# Substitutions in a minibinder against putative aminotransferase A

Target, putative aminotransferase A from Eubacteriales (possibly a single domain of it): MPYQYAALEALTGPQDFNHYMVEQYCIRRDTLVERINKIPGLSCKAPRGTFYSFVNIKGTHKTSDEFAHDLLDKKQVVVVPGTAFGPGGEGYIRISYATSLEQIQKGMDLIEEYVKEYCK

Starting binder, 74 residues: DDDDDSYYLFIPYFDENGNPDFRKLLRALHRSARYMSRGEIRAIIRLLTRYFIRQQGMSEREARRLAEDILLNQ

The predicted pose of the binder on its target:
């Protein structure tokens, strides 16, 4: 039942809950960064002090808009083109950690497949 | 004052067979829209509009209305 998190918090207190949540977030971040850096044409740096990653897609030779539209068309994955955050965002996309580790892994599989099939 | 944690990008949702489930993805976008910046909302509306035109044969006007309903209408 979903009450296990409430019971965990009651048993361990708020400090331990915060550490658990931070640890889970770091695992997701580290997984995402590791997967991205293994895809040819993509790279990102492990952010310090932030909870989001800009992913460099310049090695794919697609614009941020082209990449985002094409990825949705081909693999049904939504990413936000970096140009949504200003003109300096060209050549980047933003990916968040706001889902389960399982969903992150599957999303990375689809992104990797897209890049290998369409970004040559 | 903060950099906005509303930078939630949705990795696709999958059904029990491991296939992307586009309906679940759209539902997740709808639920998360209140946490997105205006720039993110506009970008996703453009993405979905083009997707509906290209993949489902909608007119531009119908596709944009549907995308706006998902992101702006609660």

The site on the target takes in a helix bearing Asp65, His69, Leu72 and Asp73, a valine-rich loop from Gln76 to Pro81, a strand from Arg94 to Ser96, and a helix bearing Gln103, Lys106 and Gly107. The binder lays its N-terminal loop along the strand and the Gln103 helix, while its two helices cover the valines and the His69 helix.

All structures and binding effects here are inferred by computation, not observed. Each mutant is built on, and compared with, the best design so far, called the template. Substitutions are always in the binder, and the partners they touch are in the target.

Mutant 1. F14S and L25T bring a predicted gain in complex formation. In the binder's loop, Phe14 lies against target Gln103, Lys106 and Leu110, whereas Ser14 keeps only Lys106. In the first helix, Thr25 loses most of the leucine's contact with Val78. These losses do not explain the gain, though a new salt bridge from binder Arg46 to target Asp65 may contribute. This mutant becomes the template.

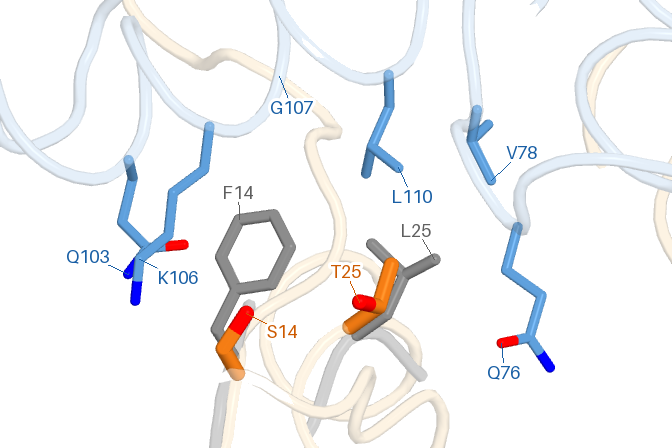
F14S and L25T near target Val78, Gln103, Lys106 and Leu110, with old side chains gray, new ones orange and target residues blue. These views use one predicted model apiece and draw its polar contacts as dashes; the description keeps to bonds found in a majority of the models.

Mutant 2. Following D3N and Q55L, the binder is predicted to bind less tightly. Residue 3 has no lasting partner in either form, and Leu55 rests against target Asp73, which Gln55 only grazes. A hydrocarbon is a poor match for that carboxylate. The binder also moves, parting its Pro12 from Val77 and its Ser14 from Lys106.

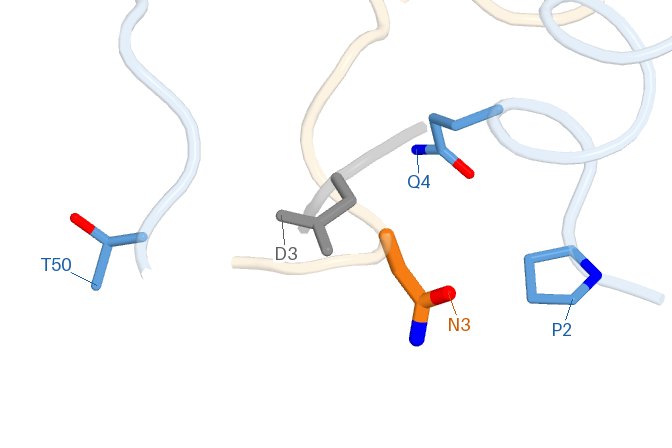
D3N with target Pro2, Gln4 and Thr50.

Mutant 3. With L9P, Y13K and S14F, the modelled complex shows essentially unchanged binding. Proline, which has no amide hydrogen, gives up Leu9's backbone hydrogen bond to target Ser96 and its contact with Ile95. Lys13 is as peripheral as the tyrosine, while Phe14 recovers Gln103 and Leu110. The binder resettles with its Tyr8 against Ala98 and its Phe10 against Val79 and Ser96, so gains may offset losses. The template stays.

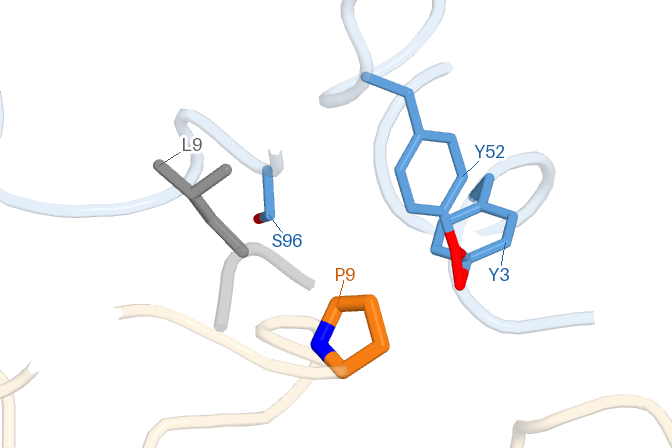
L9P with target Tyr3, Tyr52 and Ser96, the old binder laid onto the new pose.

Mutant 4. L9T, L47N and R54Q render the binder far less sticky in the prediction. Thr9 keeps the backbone bond to target Ser96 but not the leucine's packing. In the second helix, polar Asn47 retains His69 and loses Ala68, and neutral Gln54 cannot replace the salt bridge to Asp73. Weakening both regions at once probably accounts for the drop.

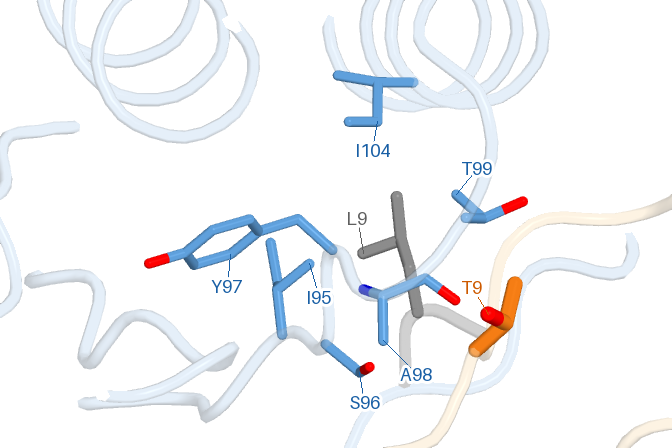
L9T beside target Ile95, Ser96, Ala98 and Thr99.

Mutant 5. Carrying D2L, F10L, L29P and E40D, the design is expected to be a weaker binder. Leu2 finds target Asn18, and Leu10 preserves the phenylalanine's packing and backbone bond with Val78. Pro29, however, loses Val78 and may distort the first helix. The shorter Asp40 still pairs with Arg94 but no longer reaches Val80 or Phe85. The binder changes position, and its Tyr51 loses a hydrogen bond to Gln76.

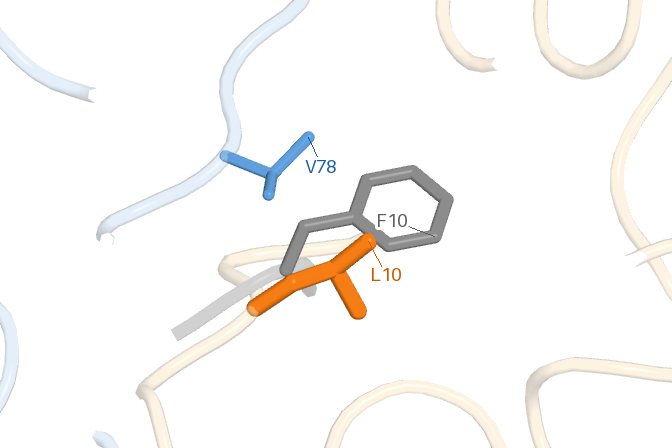
F10L beside target Val78.

Mutant 6. Y8M, L9V, G39W and L47V bring a large predicted loss in complex formation. Met8 and Val9 both lose their backbone bonds to target Ser96, and Val9 touches Val80 instead. In the second helix, Trp39 gains Phe85 and Val47 trades Ala68 for Leu72. The new hydrophobic contacts apparently cannot make up for the loop leaving the strand.

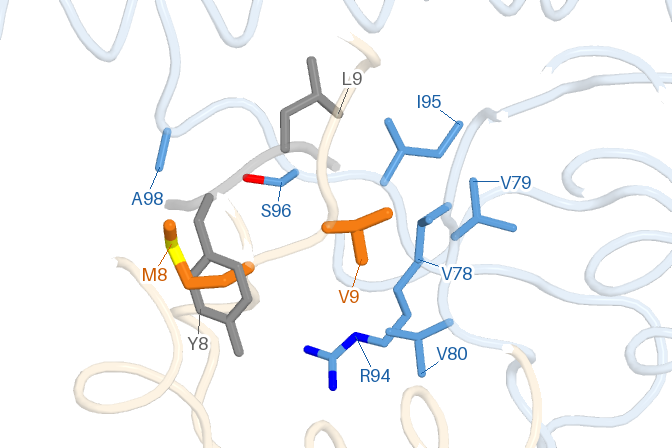
L9V and Y8M near target Val80, Ile95 and Ser96.

Mutant 7. Following L9Q and F22Y, the binder is predicted to bind much less tightly. Gln9 loses the leucine's hold on target Ile95 and Ser96 and finds no replacement. In the first helix, Phe22 sits against Leu72 and Gln76, but Tyr22 only brushes Gln76, perhaps because its hydroxyl fits poorly there. The neighbouring hydrogen bond from binder Tyr51 to Gln76 also disappears.

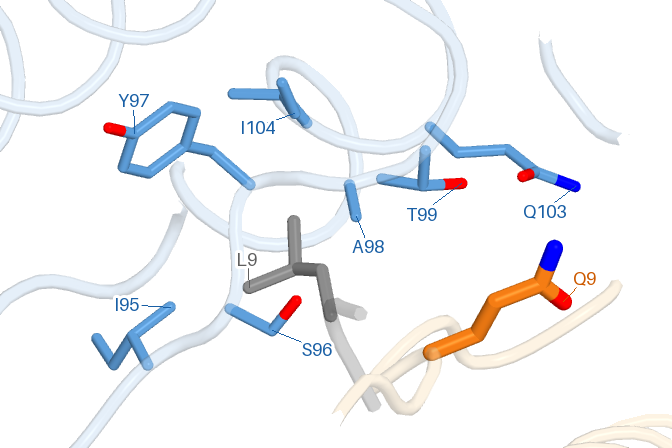
L9Q near target Ile95, Ser96 and Thr99.

Mutant 8. With S6G, Y8Q and L48R, the modelled complex shows severely impaired binding. No reliable placement emerges, so the new contacts are unknown. In the template, binder Tyr8 packs and hydrogen-bonds with target Ser96, while Ser6 and Leu48 hardly meet the target. Glycine may loosen the loop, and a charge at 48 may upset the binder's own packing.

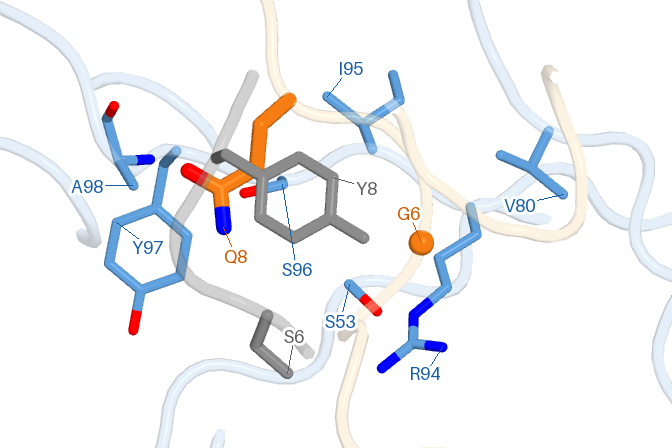
Y8Q and S6G near target Arg94, Ser96 and Ala98, the mutant laid onto the template's pose.

Mutant 9. I11M, Y13R and P20Q make the binder stickier in the prediction. Ile11 touches target Gly107, whereas the longer, flexible Met11 reaches hydrophobic Ile95 and Met108. Gln20 adds a hydrogen bond to the backbone of Lys75, which a proline side chain cannot make, and Arg13 remains marginal. Either new interaction could be responsible. This mutant becomes the template.

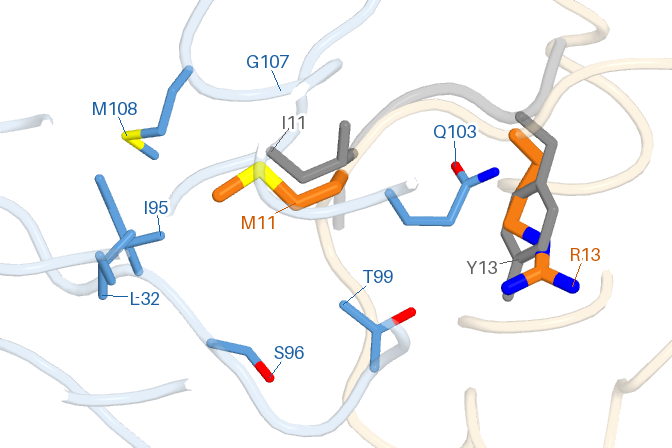
I11M and Y13R near target Ile95, Gln103, Gly107 and Met108.

Mutant 10. Carrying L9D and S14L, the design is expected to be a stronger binder. In this template Leu9 only skims target Ser96, so little is given up when Asp9 settles against Ala98 and Thr99. Leu14 exchanges the serine's hydrogen bond to Lys106 for packing along Glu102 and Lys106, whose carbon chains can suit an aliphatic partner. Binder Arg13 also closes on Gln103. Both substitutions enter the template.

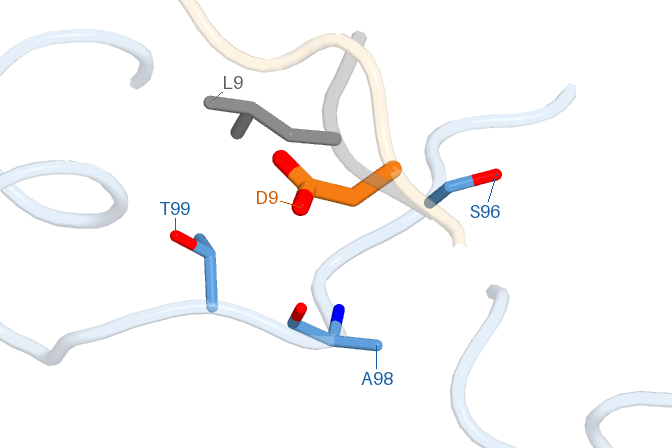
L9D beside target Ser96, Ala98 and Thr99.

Mutant 11. M11K, Y35W, L48Q and R54K bring a large predicted loss in complex formation. The binder cannot be placed with confidence. In the template, its Met11 now lies against target Tyr97 and Thr99, Arg54 pairs with Asp73, and Tyr35 and Leu48 make little or no contact. A charge at 11 or a polar residue at 48 could be the cause, but neither is isolated.

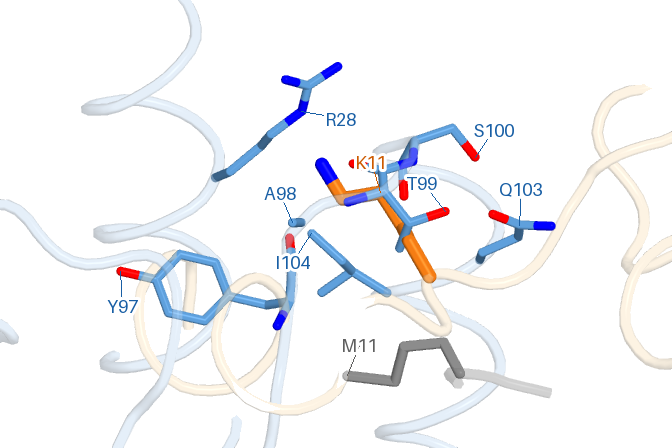
M11K near target Tyr97, Thr99 and Gln103, the mutant laid onto the template's pose.

Mutant 12. Following D9A, I44M and Q55D, the binder is predicted to bind less tightly. The smaller Ala9 keeps target Thr99 but loses Ala98, and Met44 covers Val80 as isoleucine does. Asp55 loses the glutamine's faint contact with Asp73, possibly through repulsion between like charges. Nearby, binder Tyr51 stops leaning on Gln76.

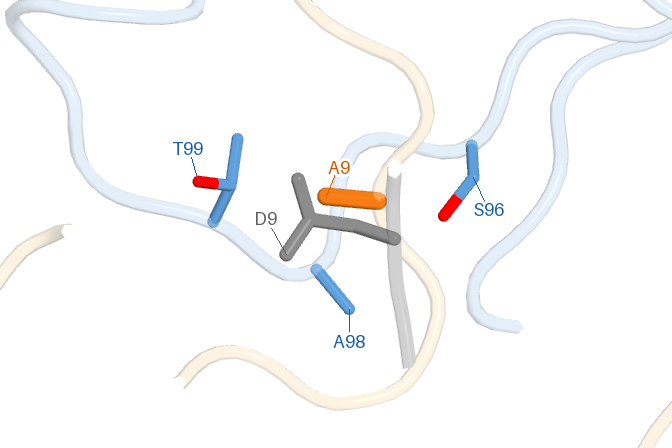
D9A beside target Ser96, Ala98 and Thr99.

Mutant 13. With Y35F and Y51I, the modelled complex shows severely impaired binding. Again there is no dependable binding geometry. Binder Tyr35 has no stable partner in the template, whereas Tyr51 spans target Leu72, Asp73 and Gln76 and hydrogen-bonds to the last. Replacing that broad ring with a short, branched side chain is the likelier cause.

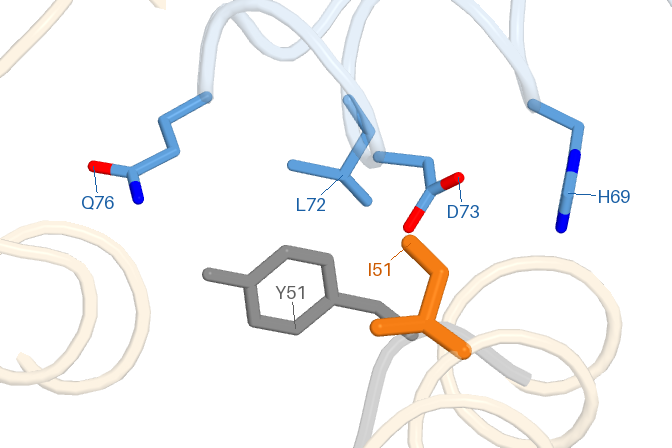
Y51I near target His69, Leu72, Asp73 and Gln76.

Mutant 14. D5W and L14R leave the binder less sticky in the prediction. Trp5 reaches target Met21, Gln24 and Tyr25, where the aspartate has no partner. Arg14 abandons Glu102 and Lys106, perhaps repelled by the lysine. Binder Asp9 also loses Ala98 and the Arg46 bridge to Asp65 breaks, so the new patch seems insufficient compensation.

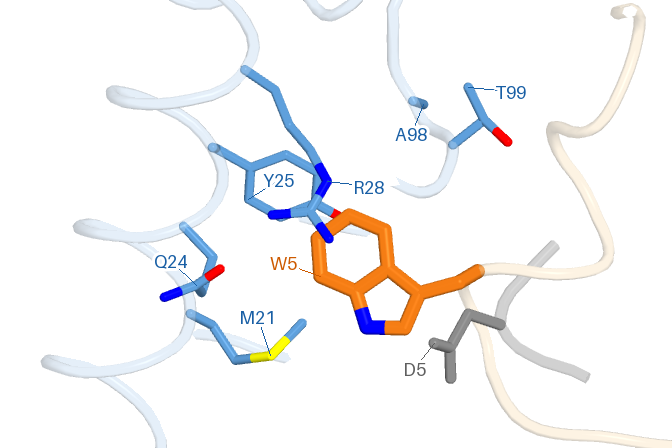
D5W near target Met21, Gln24 and Tyr25.

Mutant 15. Carrying D3E, P12V, L14I and Y51F, the design is expected to be a stronger binder. Val12 keeps target Gly107 and trades Val77 and Leu110 for Lys106. Ile14 adds packing and a backbone hydrogen bond with Gln103. Binder Met11 leaves Thr99 for Val77 and Ile95 and bonds backbone to backbone with Val78, suggesting a better-seated loop. Glu3 stays free, and Phe51 keeps the ring contacts without the hydrogen bond to Gln76. The whole set enters the template.

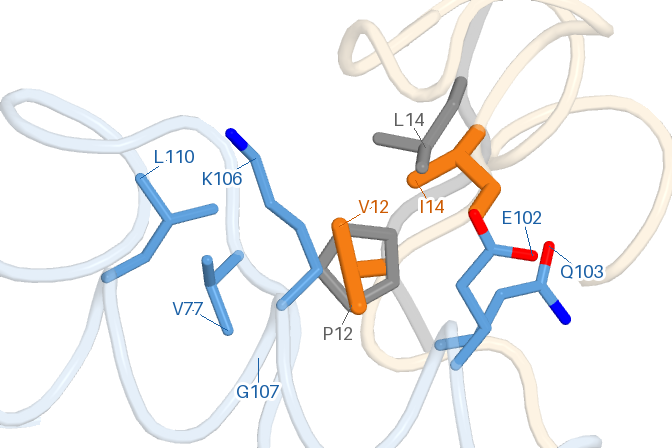
P12V and L14I near target Glu102, Gln103, Lys106 and Gly107.

Mutant 16. I44V and F51Y make no clear predicted difference to complex formation. Tyr51 restores the hydrogen bond to target Gln76, while the shorter Val44 almost loses Val80. The two effects may cancel, or both may be small. The template stays.

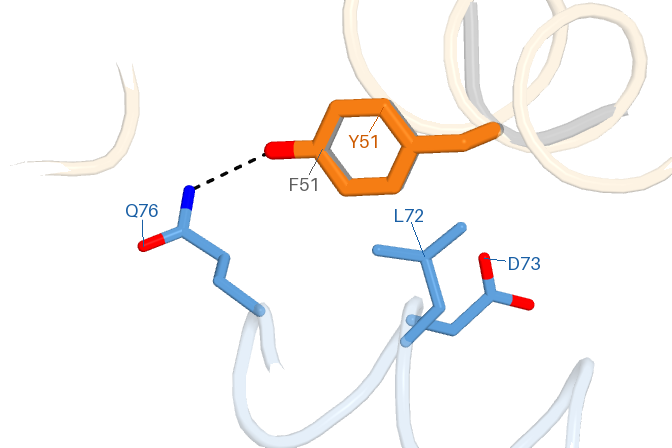
F51Y beside target Leu72, Asp73 and Gln76.

Mutant 17. Following F22L and A43G, the binder is predicted to bind less tightly. Leu22 still touches target Gln76 but falls short of Leu72. Gly43 lacks the methyl group that meets Pro81 and may also destabilize the second helix. Binder Val12 comes away from Lys106 and Gly107, and Gln20 loses its hydrogen bond to the Gln76 backbone.

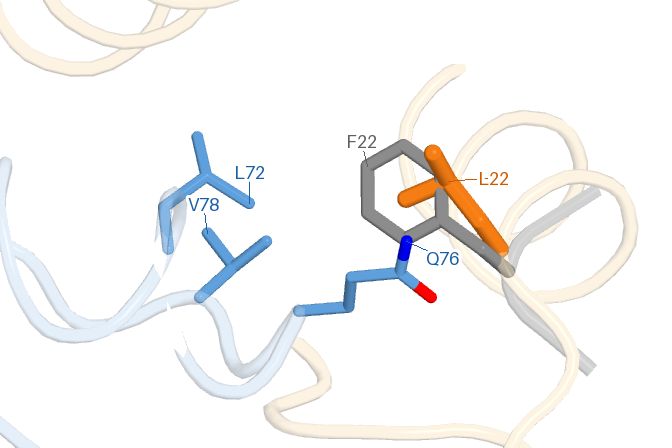
F22L near target Leu72, Gln76 and Val78.

Mutant 18. With M11L and R13W, the modelled complex shows severely impaired binding. Leu11 retains target Val77, Ile95 and the Val78 backbone bond, but loses the methionine's contacts with Gly107 and Met108. Trp13 only grazes Gln103. Binder Phe10 also lifts off Val78 and Val80, and Val12 off Gly107, suggesting that the branched leucine or the bulky tryptophan unseats the loop.

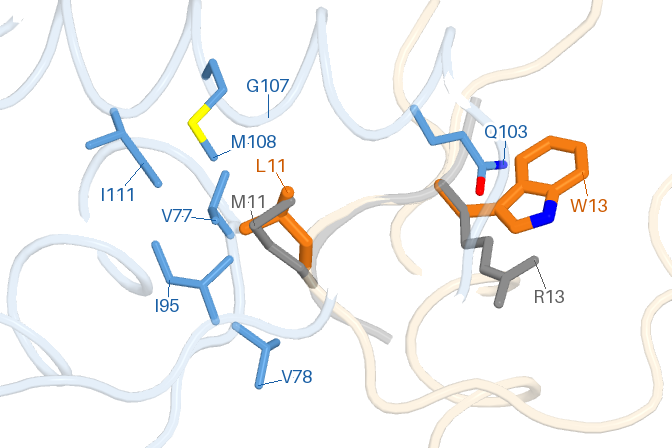
M11L and R13W near target Val77, Ile95, Gln103 and Met108.

Mutant 15 is the best design overall and is predicted to bind far better than the start, with a confidently modelled interface. It carries D3E, L9D, I11M, P12V, Y13R, F14I, P20Q, L25T and Y51F.

Final binder: DDEDDSYYDFMVRIDENGNQDFRKTLRALHRSARYMSRGEIRAIIRLLTRFFIRQQGMSEREARRLAEDILLNQ

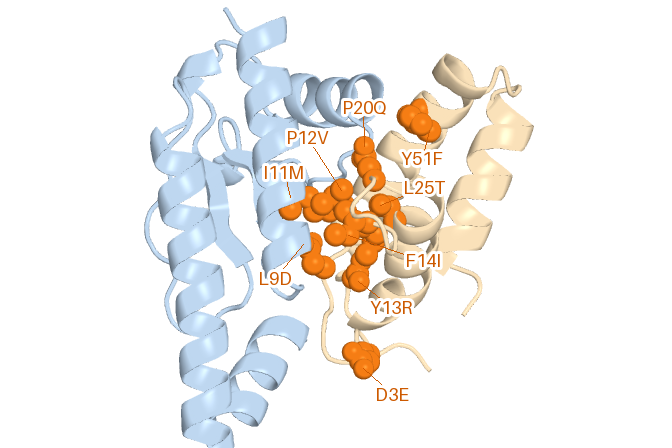
The final complex, with the target pale blue, the binder pale orange and side chains that differ from the start as orange spheres.

## What the target wants from a binder

No substitution is tested alone, so these preferences are inferences. In the binder's loop, the predictions favor Phe10 on target Val78 and Val80, and a long, unbranched, hydrophobic Met11 reaching Ile95 and Met108. Val12 and Ile14 provide aliphatic cover for the Gln103 helix, although serine at 14 also appears in an improved design. Asp9 suits Ala98 and Thr99 once Met11 is present, and Gln20 offers a hydrogen-bond donor to the backbone at Lys75 and Gln76.

In the binder's helices, the predictions favor Phe22 and an aromatic ring at 51, either Phe or Tyr, against target Leu72 and Gln76. Leu29, Ala43, Ile44 and Leu47 supply hydrophobic packing. Glu40, Arg46 and Arg54 complement the charges of target Arg94, Asp65 and Asp73, respectively.

The predictions weigh against shrinking the side chains at binder positions 22, 47 and 51, placing positive charge at 11 or 14, making 48 polar, and putting proline or glycine in the helices. New tryptophan contacts at the edge of the site do not rescue mutants that also lose established ones.